The surface this binder covers on the ChlI/MoxR AAA lid domain-containing protein, a bacterial target, is mostly helical. It mixes nonpolar isoleucine, valine and methionine side chains with a tyrosine, a histidine and several arginines.

Target: MFNIKVDYPSEEEEFEIVDTTTSREAATPVNVLSADDIVNIQRLIRRVPVSEHVLKYAVKLVRTSRDENLDDIGGYLSWGAGPRAGQYLILGSKARAIMMGRTTCDIEDVRAVAYPVLRHRLVTNFRAEADGVTADDLIGRLLEKVEP

Starting design, a 78-residue minibinder: HYSRKEIIKKFIEFLVIIYSKILGIDKDELRKFFYRLLERNGGNPEKVFLKVFEGYVYAMDNGDNEEEKRKEFLRVLQ

In silico complex, binder last:
Amino acid sequence: MFNIKVDYPSEEEEFEIVDTTTSREAATPVNVLSADDIVNIQRLIRRVPVSEHVLKYAVKLVRTSRDENLDDIGGYLSWGAGPRAGQYLILGSKARAIMMGRTTCDIEDVRAVAYPVLRHRLVTNFRAEADGVTADDLIGRLLEKVEP
Amino acid sequence: HYSRKEIIKKFIEFLVIIYSKILGIDKDELRKFFYRLLERNGGNPEKVFLKVFEGYVYAMDNGDNEEEKRKEFLRVLQ
């Protein structure tokens, strides 16, 4: 059988990618917004602090989606989530924190945005269709399996 | 201080301003979509946020240009 090569970064590399692309030292409290802050929301979101614990959790979710040894998850996937998924998990978590009036994001935020982020990044296989297993089902299994 | 309806209204307007700026979609058009989402989701603003964010992520992944991104975004919201 010919392997399709998927060039995923290591856990440390993926952590670094997510950390460097989503991190920015917080300079302005979220509850003090100017008109310029509103129109530049992406820059404001990047300033929301995120702990190493939350970053590691997001990375774990993405990497676990690619673990072929998990028959009840990877056994239903042609493709797990790529590295950009971690960036969107953290971006969405920061945005949710701001929406909720918080100044930092938490595990709860990552879990909430996991569905909108991963739903279209997990590619289910024929076995999933035959068994009636959806991407949402698999995201639910991911969230149950990956401990914060 | 603010009623729940006033908070939701401010929240929806916040999303309208942001996504209109990001995607170049008319604010009145977005407002119609977002209030329809709110109604479909039992008045729950978090569900609107999540659906709109899903549309954004999908559009960034699947739109080859700005016009395609706008189309894919709105399609996910339907």
């Amino acid at each position: 059988m010919f392997n399709i090569k998927v060039d995923y970064p290591s856990e440390e590399e993926e952590f670094e990618i997510v950390d460097t692309t989503t991190s920015r030292e917080a300079a302005t409290p979220v509850n003090v917004l100017s008109a310029d802050d509103i129109v530049n929301i992406q820059r404001l979101i990047r300033r929301v602090p995120v702990s190493e614990h939350v970053l590691k959790y997001a990375v774990k979710l993405v990497r676990t989606s690619r673990d072929e040894n998990l028959d009840d998850i990877g056994g239903y996937l042609s493709w797990g989530a790529g590295p950009r998924a971690g960036q969107y998990l953290i971006l969405g978590s920061k945005a949710r924190a701001i929406m909720m009036g918080r100044t930092t994001c938490d595990i709860e935020d990552v879990r909430a945005v996991a569905y909108p982020v991963l739903r279209h990044r997990l590619v289910t296989n024929f076995r999933a269709e035959a068994d009636g297993v959806t991407a949402d089902d698999l995201i639910g299994r991911l969230l149950e399996k990956v401990e914060p | 201080h603010y009623s729940r309806k006033e908070i939701i209204k401010k929240f929806i307007e916040f999303l309208v301003i942001i996504y209109s700026k990001i995607l170049g979609i008319d604010k009145d058009e977005l407002r119609k979509f977002f209030y329809r989402l709110l109604e479909r989701n039992g008045g729950n603003p978090e569900k609107v946020f999540l659906k709109v964010f899903e549309g954004y992520v999908y559009a960034m992944d699947n739109g080859d240009n700005e016009e395609e991104k706008r189309k894919e975004f709105l399609r996910v919201l339907q």

Binder helix 1 lies against target Ile41 and Met99, while helix 3 runs across target residues from Tyr88 to Arg121. Every structure and binding outcome here is computed, not measured. Each candidate is made from, and compared with, the best design so far, called the incumbent.

## Candidate 1: helices 1 and 3

What do K21V, F53Y, Y56W and M60F do together?

Prediction: The modelled interface deteriorates sharply. The binder shifts, with its Val21 against target Leu33 and Ile38, its Trp56 against target Tyr88 and Leu91, and its Tyr53 hydrogen bonding to the target backbone. Its Phe60 makes only glancing contact. These added contacts do not explain the loss.

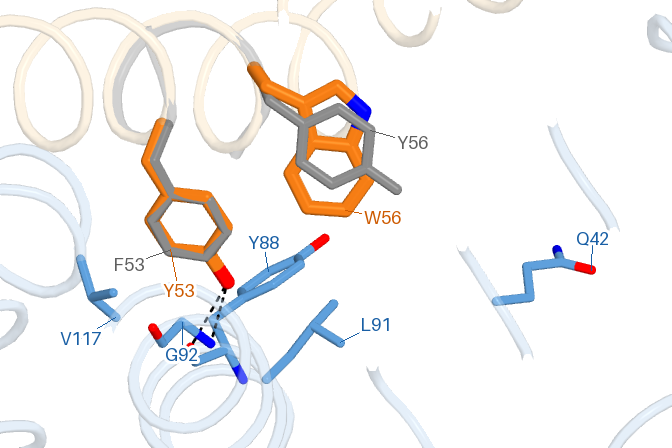
F53Y and Y56W, with old side chains in gray and new ones in orange, near target Tyr88, Leu91 and Gly92 in blue. Each close-up shows one of several predicted models, with close polar atoms joined by dashes; a bond that most other predictions lack is treated as absent in the text.

## Candidate 2: charge and polarity

How does the binder respond to F14Y, I17V, E46Q and L50D?

Prediction: The set scores far below the incumbent, with no reliable placement on the target. E46Q removes the charge that pairs with target Arg96, and L50D puts a carboxylate where leucine meets target Val113. Either could be costly, but neither is tested alone.

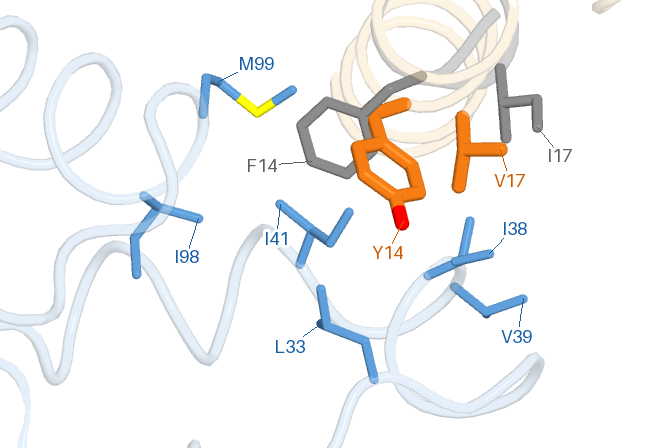
F14Y and I17V near target Ile38, Ile41 and Met99.

## Candidate 3: mostly helix 3

What about I18V, F53D, M60V and D61Q?

Prediction: Predicted binding is greatly reduced, and the binder's position is again uncertain. Plausible causes include putting a charge where binder Phe53 covers target Leu91, Gly92 and Val117, and giving up binder Asp61's salt bridge to target Arg121.

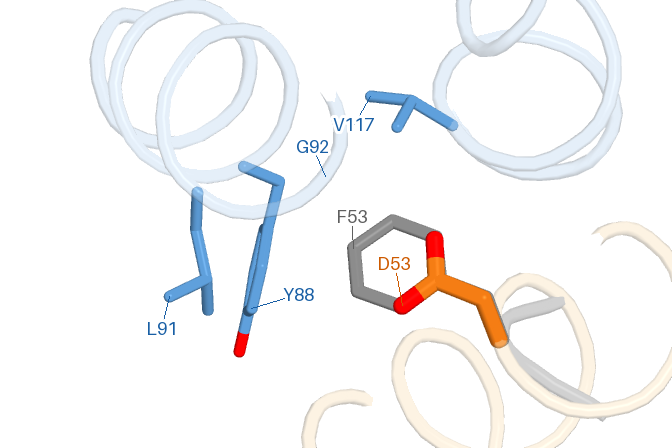
F53D laid onto the earlier design's pose, near target Leu91, Gly92 and Val117.

## Candidate 4: a charge reversal

What does K21E do alone?

Prediction: It is predicted to be harmful. On helix 1, binder Lys21 only grazes target Val39, whereas the glutamate rests against target Ile38 in a shifted pose. That nonpolar neighbor may be a poor partner for a carboxylate.

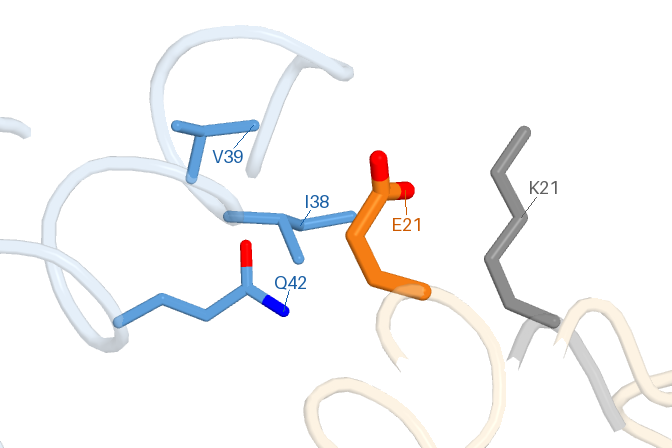
K21E beside target Ile38, Val39 and Gln42.

## Candidate 5: ring to amide

How does Y56N fare?

Prediction: It scores far below the incumbent. Binder Tyr56 only brushes target Tyr88 and Leu91, yet asparagine keeps no lasting contact, the binder moves, and its Ile18 trades target Ile41 for Ile38. The tyrosine may help seat helix 3.

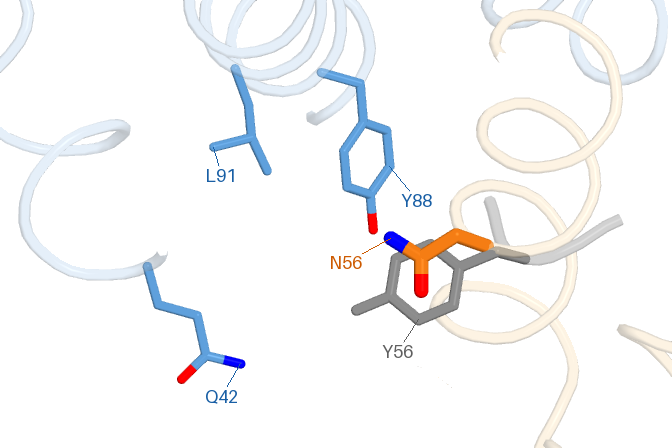
Y56N beside target Tyr88 and Leu91.

## Candidate 6: adding an arginine

What is the effect of I17R?

Prediction: Predicted binding is essentially unchanged, so the incumbent stays. The binder's isoleucine skims target Ile38, and the arginine, in a shifted pose, skims target Leu33 and Ile38. Such a peripheral site probably leaves the charge in water.

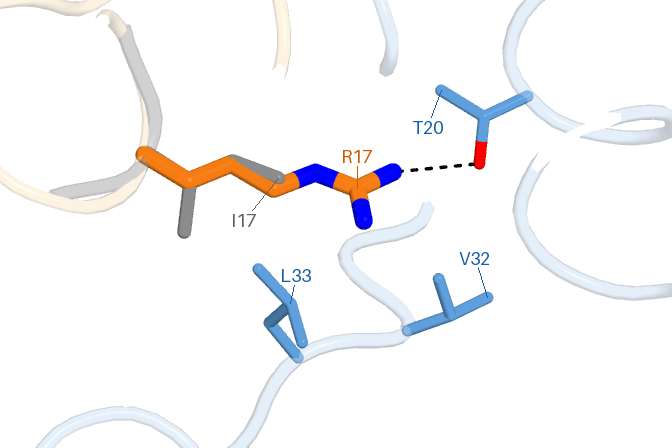
I17R near target Thr20, Val32 and Leu33, with the old binder laid onto the new pose.

## Candidate 7: nitrogen-bearing rings

What follows from F11W, F14H, I18H and E46Q?

Prediction: The modelled interface deteriorates. The binder repositions, and its Trp11 gains a hydrogen bond to the backbone of target Met99. However, polar histidines replace the greasy partners of target Ile41, and the salt bridge to target Arg96 disappears, which may outweigh that gain.

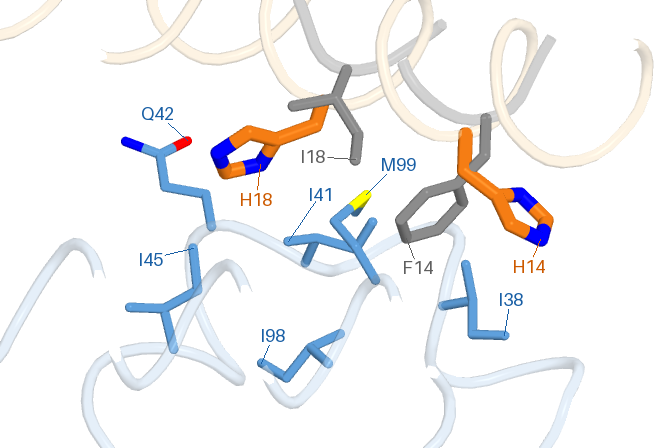
F14H and I18H near target Ile38, Ile41 and Gln42.

## Candidate 8: removing a hydroxyl

Does Y58F make a difference?

Prediction: It is predicted to be harmless, and is not kept. Although the pose shifts, either ring on helix 3 lies against target His120, suggesting that the hydroxyl contributes little.

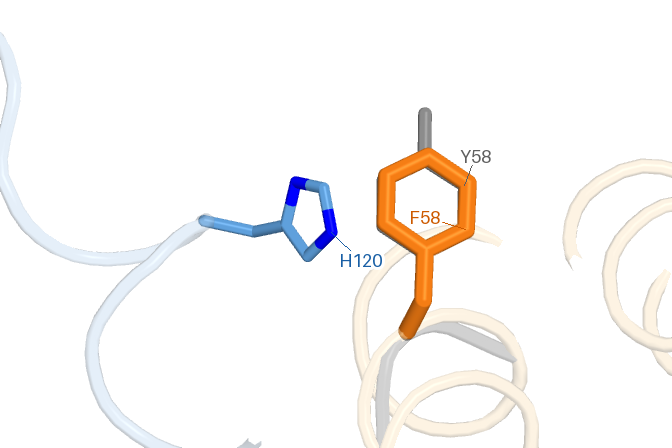
Y58F beside target His120, with the old binder laid onto the new pose.

## Candidate 9: helices 1 and 2

What happens with I17R, I18L, K21E and F33E?

Prediction: Predicted binding is improved, and this becomes the incumbent. The binder settles differently: its Arg17, Leu18 and Glu21 gather around target Ile41, and the leucine also reaches target Ile45. Binder Phe14, Ile22 and Phe53 pick up target Ile98, Gln42 and Pro116 respectively, though helix 3 gives up some contact with target Leu91 and Met99. Binder Glu33, on helix 2, stays off the interface.

Neither I17R nor K21E helps alone, so the gain presumably needs the other changes or the combination.

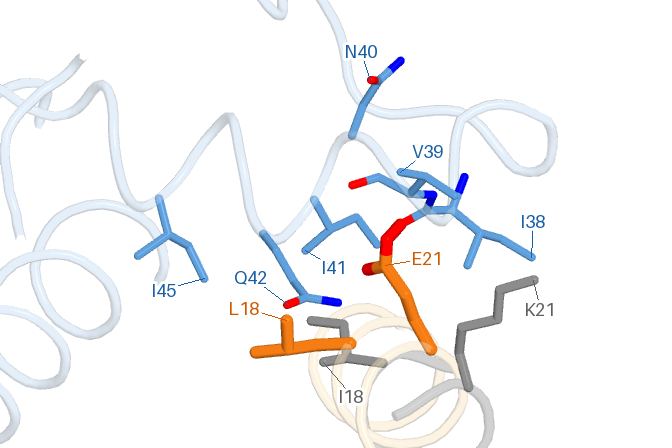
I18L and K21E near target Ile41, Gln42 and Ile45.

## Candidate 10: phenylalanine to glutamine

How does F11Q affect helix 1?

Prediction: The modelled interface improves, and F11Q joins the incumbent. Like the phenylalanine, binder Gln11 lies against target Met99, but it also hydrogen bonds to that residue's backbone. An amide on a flexible stem seems to suit a site offering both packing and a polar partner. Elsewhere, binder Glu21 gains a hydrogen bond to the backbone of target Gln42, and binder Phe49 and Leu50 reach target Val113 and Pro116 respectively.

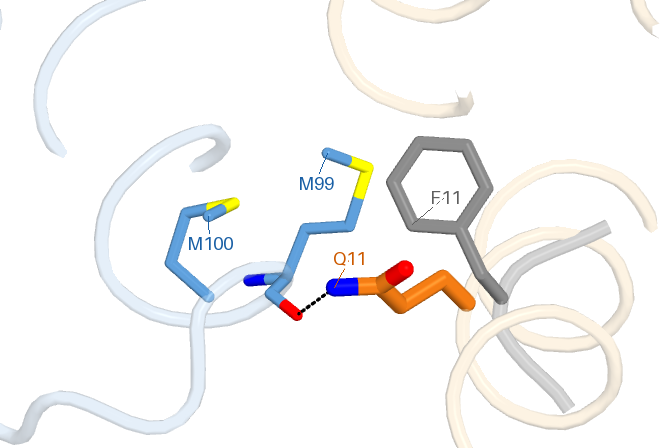
F11Q beside target Met99 and Met100.

## Candidate 11: a shorter side chain

What does R17N do?

Prediction: It scores about level with the incumbent, which stays. Binder Arg17 leans on target Ile41, while asparagine hardly reaches it, so that particular contact appears dispensable.

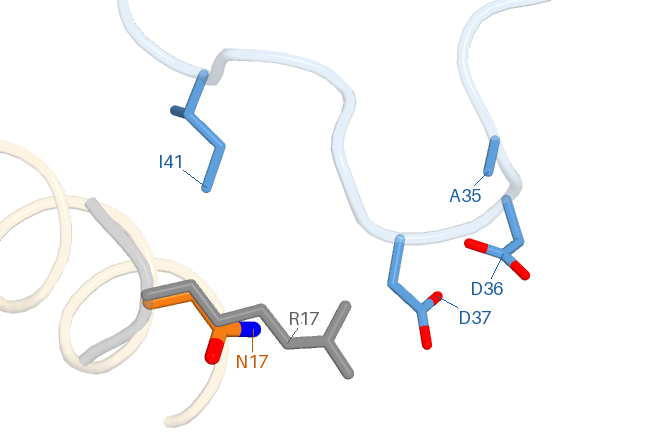
R17N near target Asp36, Asp37 and Ile41.

## Candidate 12: moving a branch

Does I22L matter?

Prediction: Predicted binding is about the same, and the binder keeps Ile22. Both isomers sit against target Gln42, and a new contact between binder Phe14 and target Ile45 brings no clear benefit.

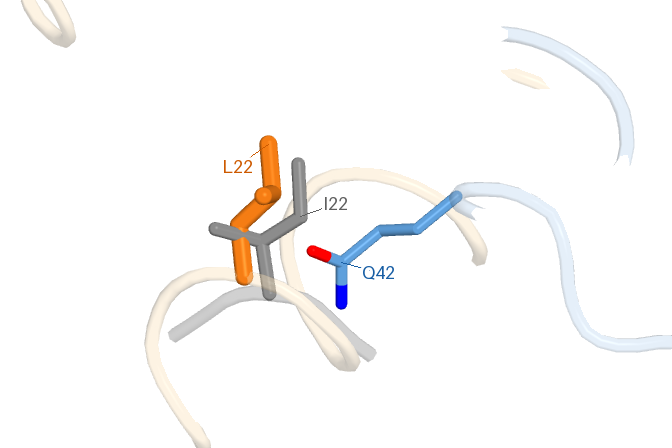
I22L beside target Gln42.

## Candidate 13: an extra carbon

How does V57L compare?

Prediction: It is predicted to be harmless, and is not adopted. Leucine keeps valine's contact with target Tyr88 and extends to target Val117, but binder Tyr58 comes away from target His120. Gains and losses may cancel.

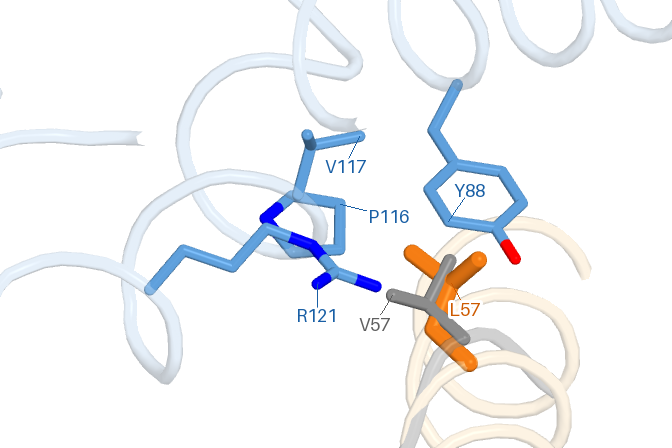
V57L near target Tyr88 and Val117.

## Candidate 14: leucine to tryptophan

What does L50W do to the helix 3 face?

Prediction: The modelled interface deteriorates badly. Binder Leu50 fits against target Val113 and Pro116. Tryptophan keeps the proline contact, reaches target Tyr115 and hydrogen bonds to the backbone of target Ala112, but leaves the valine. The indole is probably too bulky to sit where leucine does.

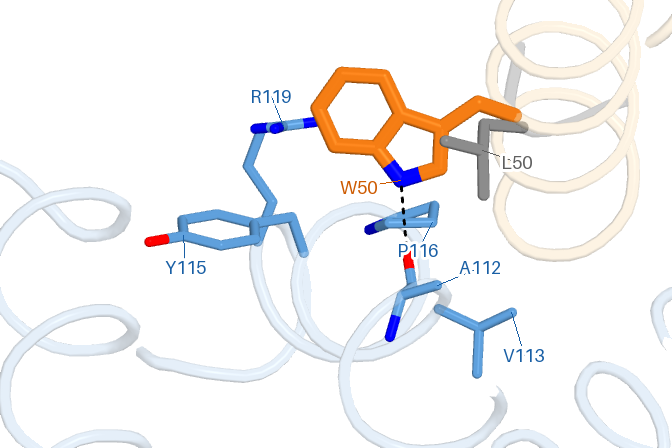
L50W near target Ala112, Val113, Tyr115 and Pro116.

## Candidate 15: both contact helices

What comes of R17K, E21L, L50Y and D61W?

Prediction: Together they score below the incumbent. Binder Lys17 still meets target Ile41, but E21L forfeits hydrogen bonds to the target backbone, and D61W replaces the salt bridge to target Arg121 with packing. Binder Tyr50 hydrogen bonds to target Arg96 while leaving target Val113 and Pro116. The pose moves too, taking binder Phe14 and Leu18 off target Ile41. No single change can be blamed.

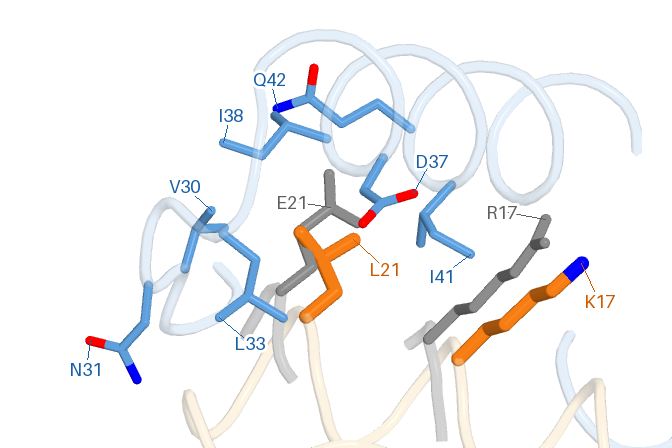
E21L and R17K near target Ile38, Ile41 and Gln42.

## Candidate 16: phenylalanine to threonine

Where does F49T leave the design?

Prediction: Predicted binding is strongly reduced. Binder Phe49 spans target Ala95, Arg96, Met99 and Val113, whereas threonine reaches only the methionine. Nearby, binder Phe53 and Glu54 also lose packing, which suggests that the ring anchors this stretch of helix 3.

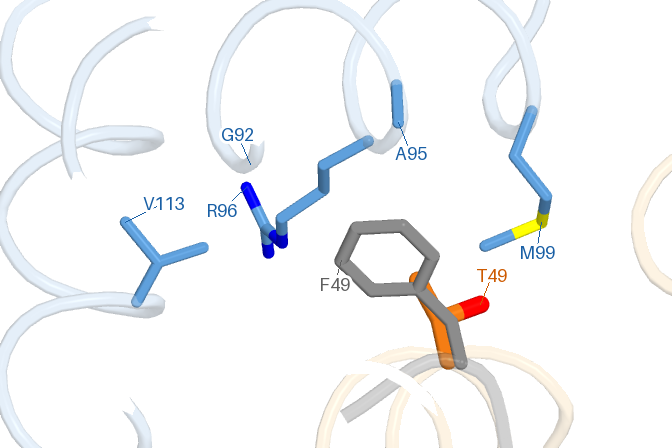
F49T among target Ala95, Arg96, Met99 and Val113.

## Candidate 17: hydrophobics and arginines

How do L18F, I22L, K32R and E39R perform?

Prediction: The modelled interface holds steady, and none is carried forward. Binder Phe18 retains target Ile41 and Ile45 and adds Ala95, while binder Phe53 loses target Tyr88 and Val113, perhaps an even trade. Binder Leu22 still meets target Gln42, and the helix 2 arginines make no lasting target contact.

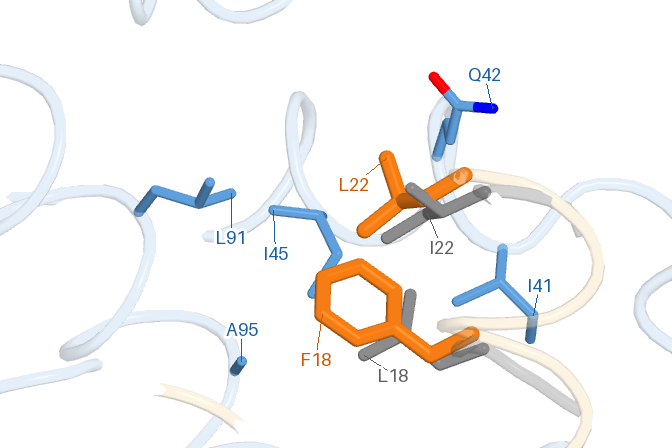
L18F and I22L near target Ile41, Gln42, Ile45 and Ala95.

## Candidate 18: adding a hydroxyl

What does F53Y do by itself?

Prediction: It is predicted to be harmless, leaving the incumbent in place. The tyrosine hydrogen bonds to the backbone of target Tyr88 and Gly92, possibly offsetting lost packing against target Val113 and Pro116. This hints that F53Y alone does not account for candidate 1, although the background differs.

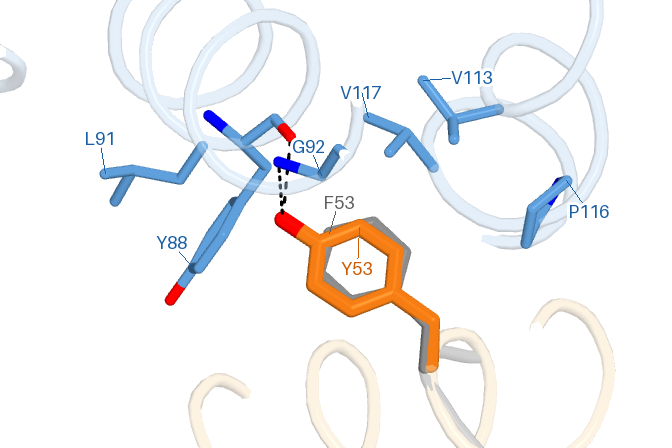
F53Y among target Tyr88, Gly92, Val113 and Val117.

## Candidate 19: size and polarity

What is the result of L18M, P45K, F49L and V57T?

Prediction: This candidate scores far below the incumbent. Binder Met18 and Lys45 reach target Ala95 and Met100 respectively, and binder Thr57 stays on target Tyr88. But binder Leu49 misses target Ala95 and Val113, and binder Glu21 loses its hydrogen bond to target Gln42. Losing the ring is a likely cause given F49T, though it is not isolated here.

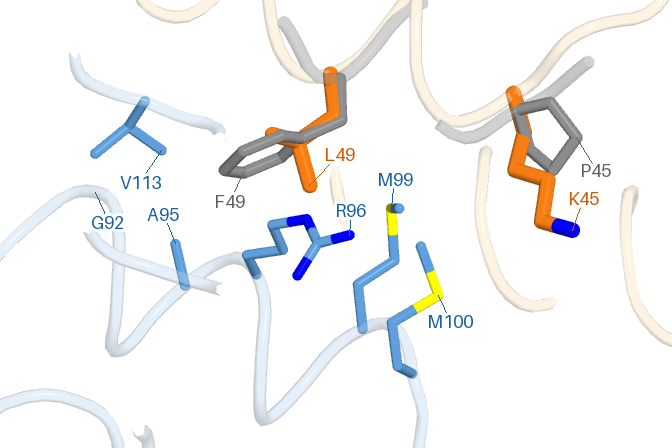
F49L and P45K near target Ala95, Arg96, Met99 and Met100.

## What this target wants

The best design is candidate 10: HYSRKEIIKKQIEFLVRLYSEILGIDKDELRKEFYRLLERNGGNPEKVFLKVFEGYVYAMDNGDNEEEKRKEFLRVLQ

It carries F11Q, I17R, I18L, K21E and F33E, scores far above the starting design, and has a confidently predicted interface.

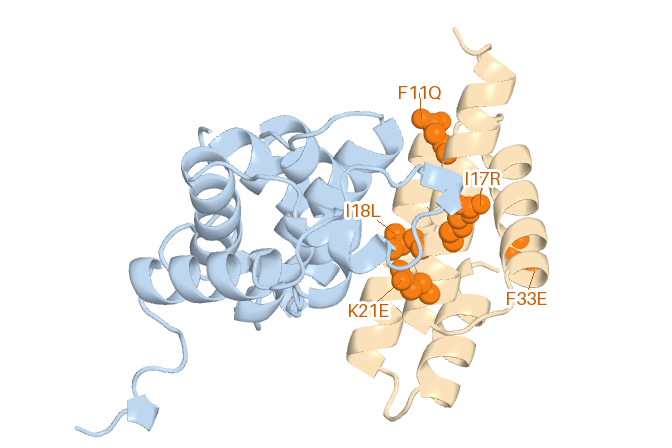
The whole final complex, with the target in pale blue, the binder in pale orange and the side chains that differ from the start as orange spheres.

The predictions favor a closely fitted nonpolar core on binder helix 3: phenylalanine at 49 over target Ala95, Met99 and Val113, leucine at 50 against target Val113 and Pro116, and phenylalanine or tyrosine at 53 over target Gly92 and Val117. They also favor keeping binder Tyr56 despite its light contact. Around this core, binder Glu46, Glu54 and Asp61 pair with target Arg96, Arg119 and Arg121, although no candidate isolates those salt bridges.

On binder helix 1, the favored arrangement has nonpolar side chains at 14 and 18 against target Ile41, with Gln11 and Glu21 hydrogen bonding to the target backbone. The glutamine helps as a single change, while the glutamate is supported only in combination. Binder positions 17, 22, 57 and 58 tolerate the single changes tried.

The predictions argue against shrinking binder position 49, enlarging 50 or putting asparagine at 56, and probably against adding charge to the core or removing the acids around it. Extra contacts alone are a poor guide, since several candidates gain them while predicted binding falls.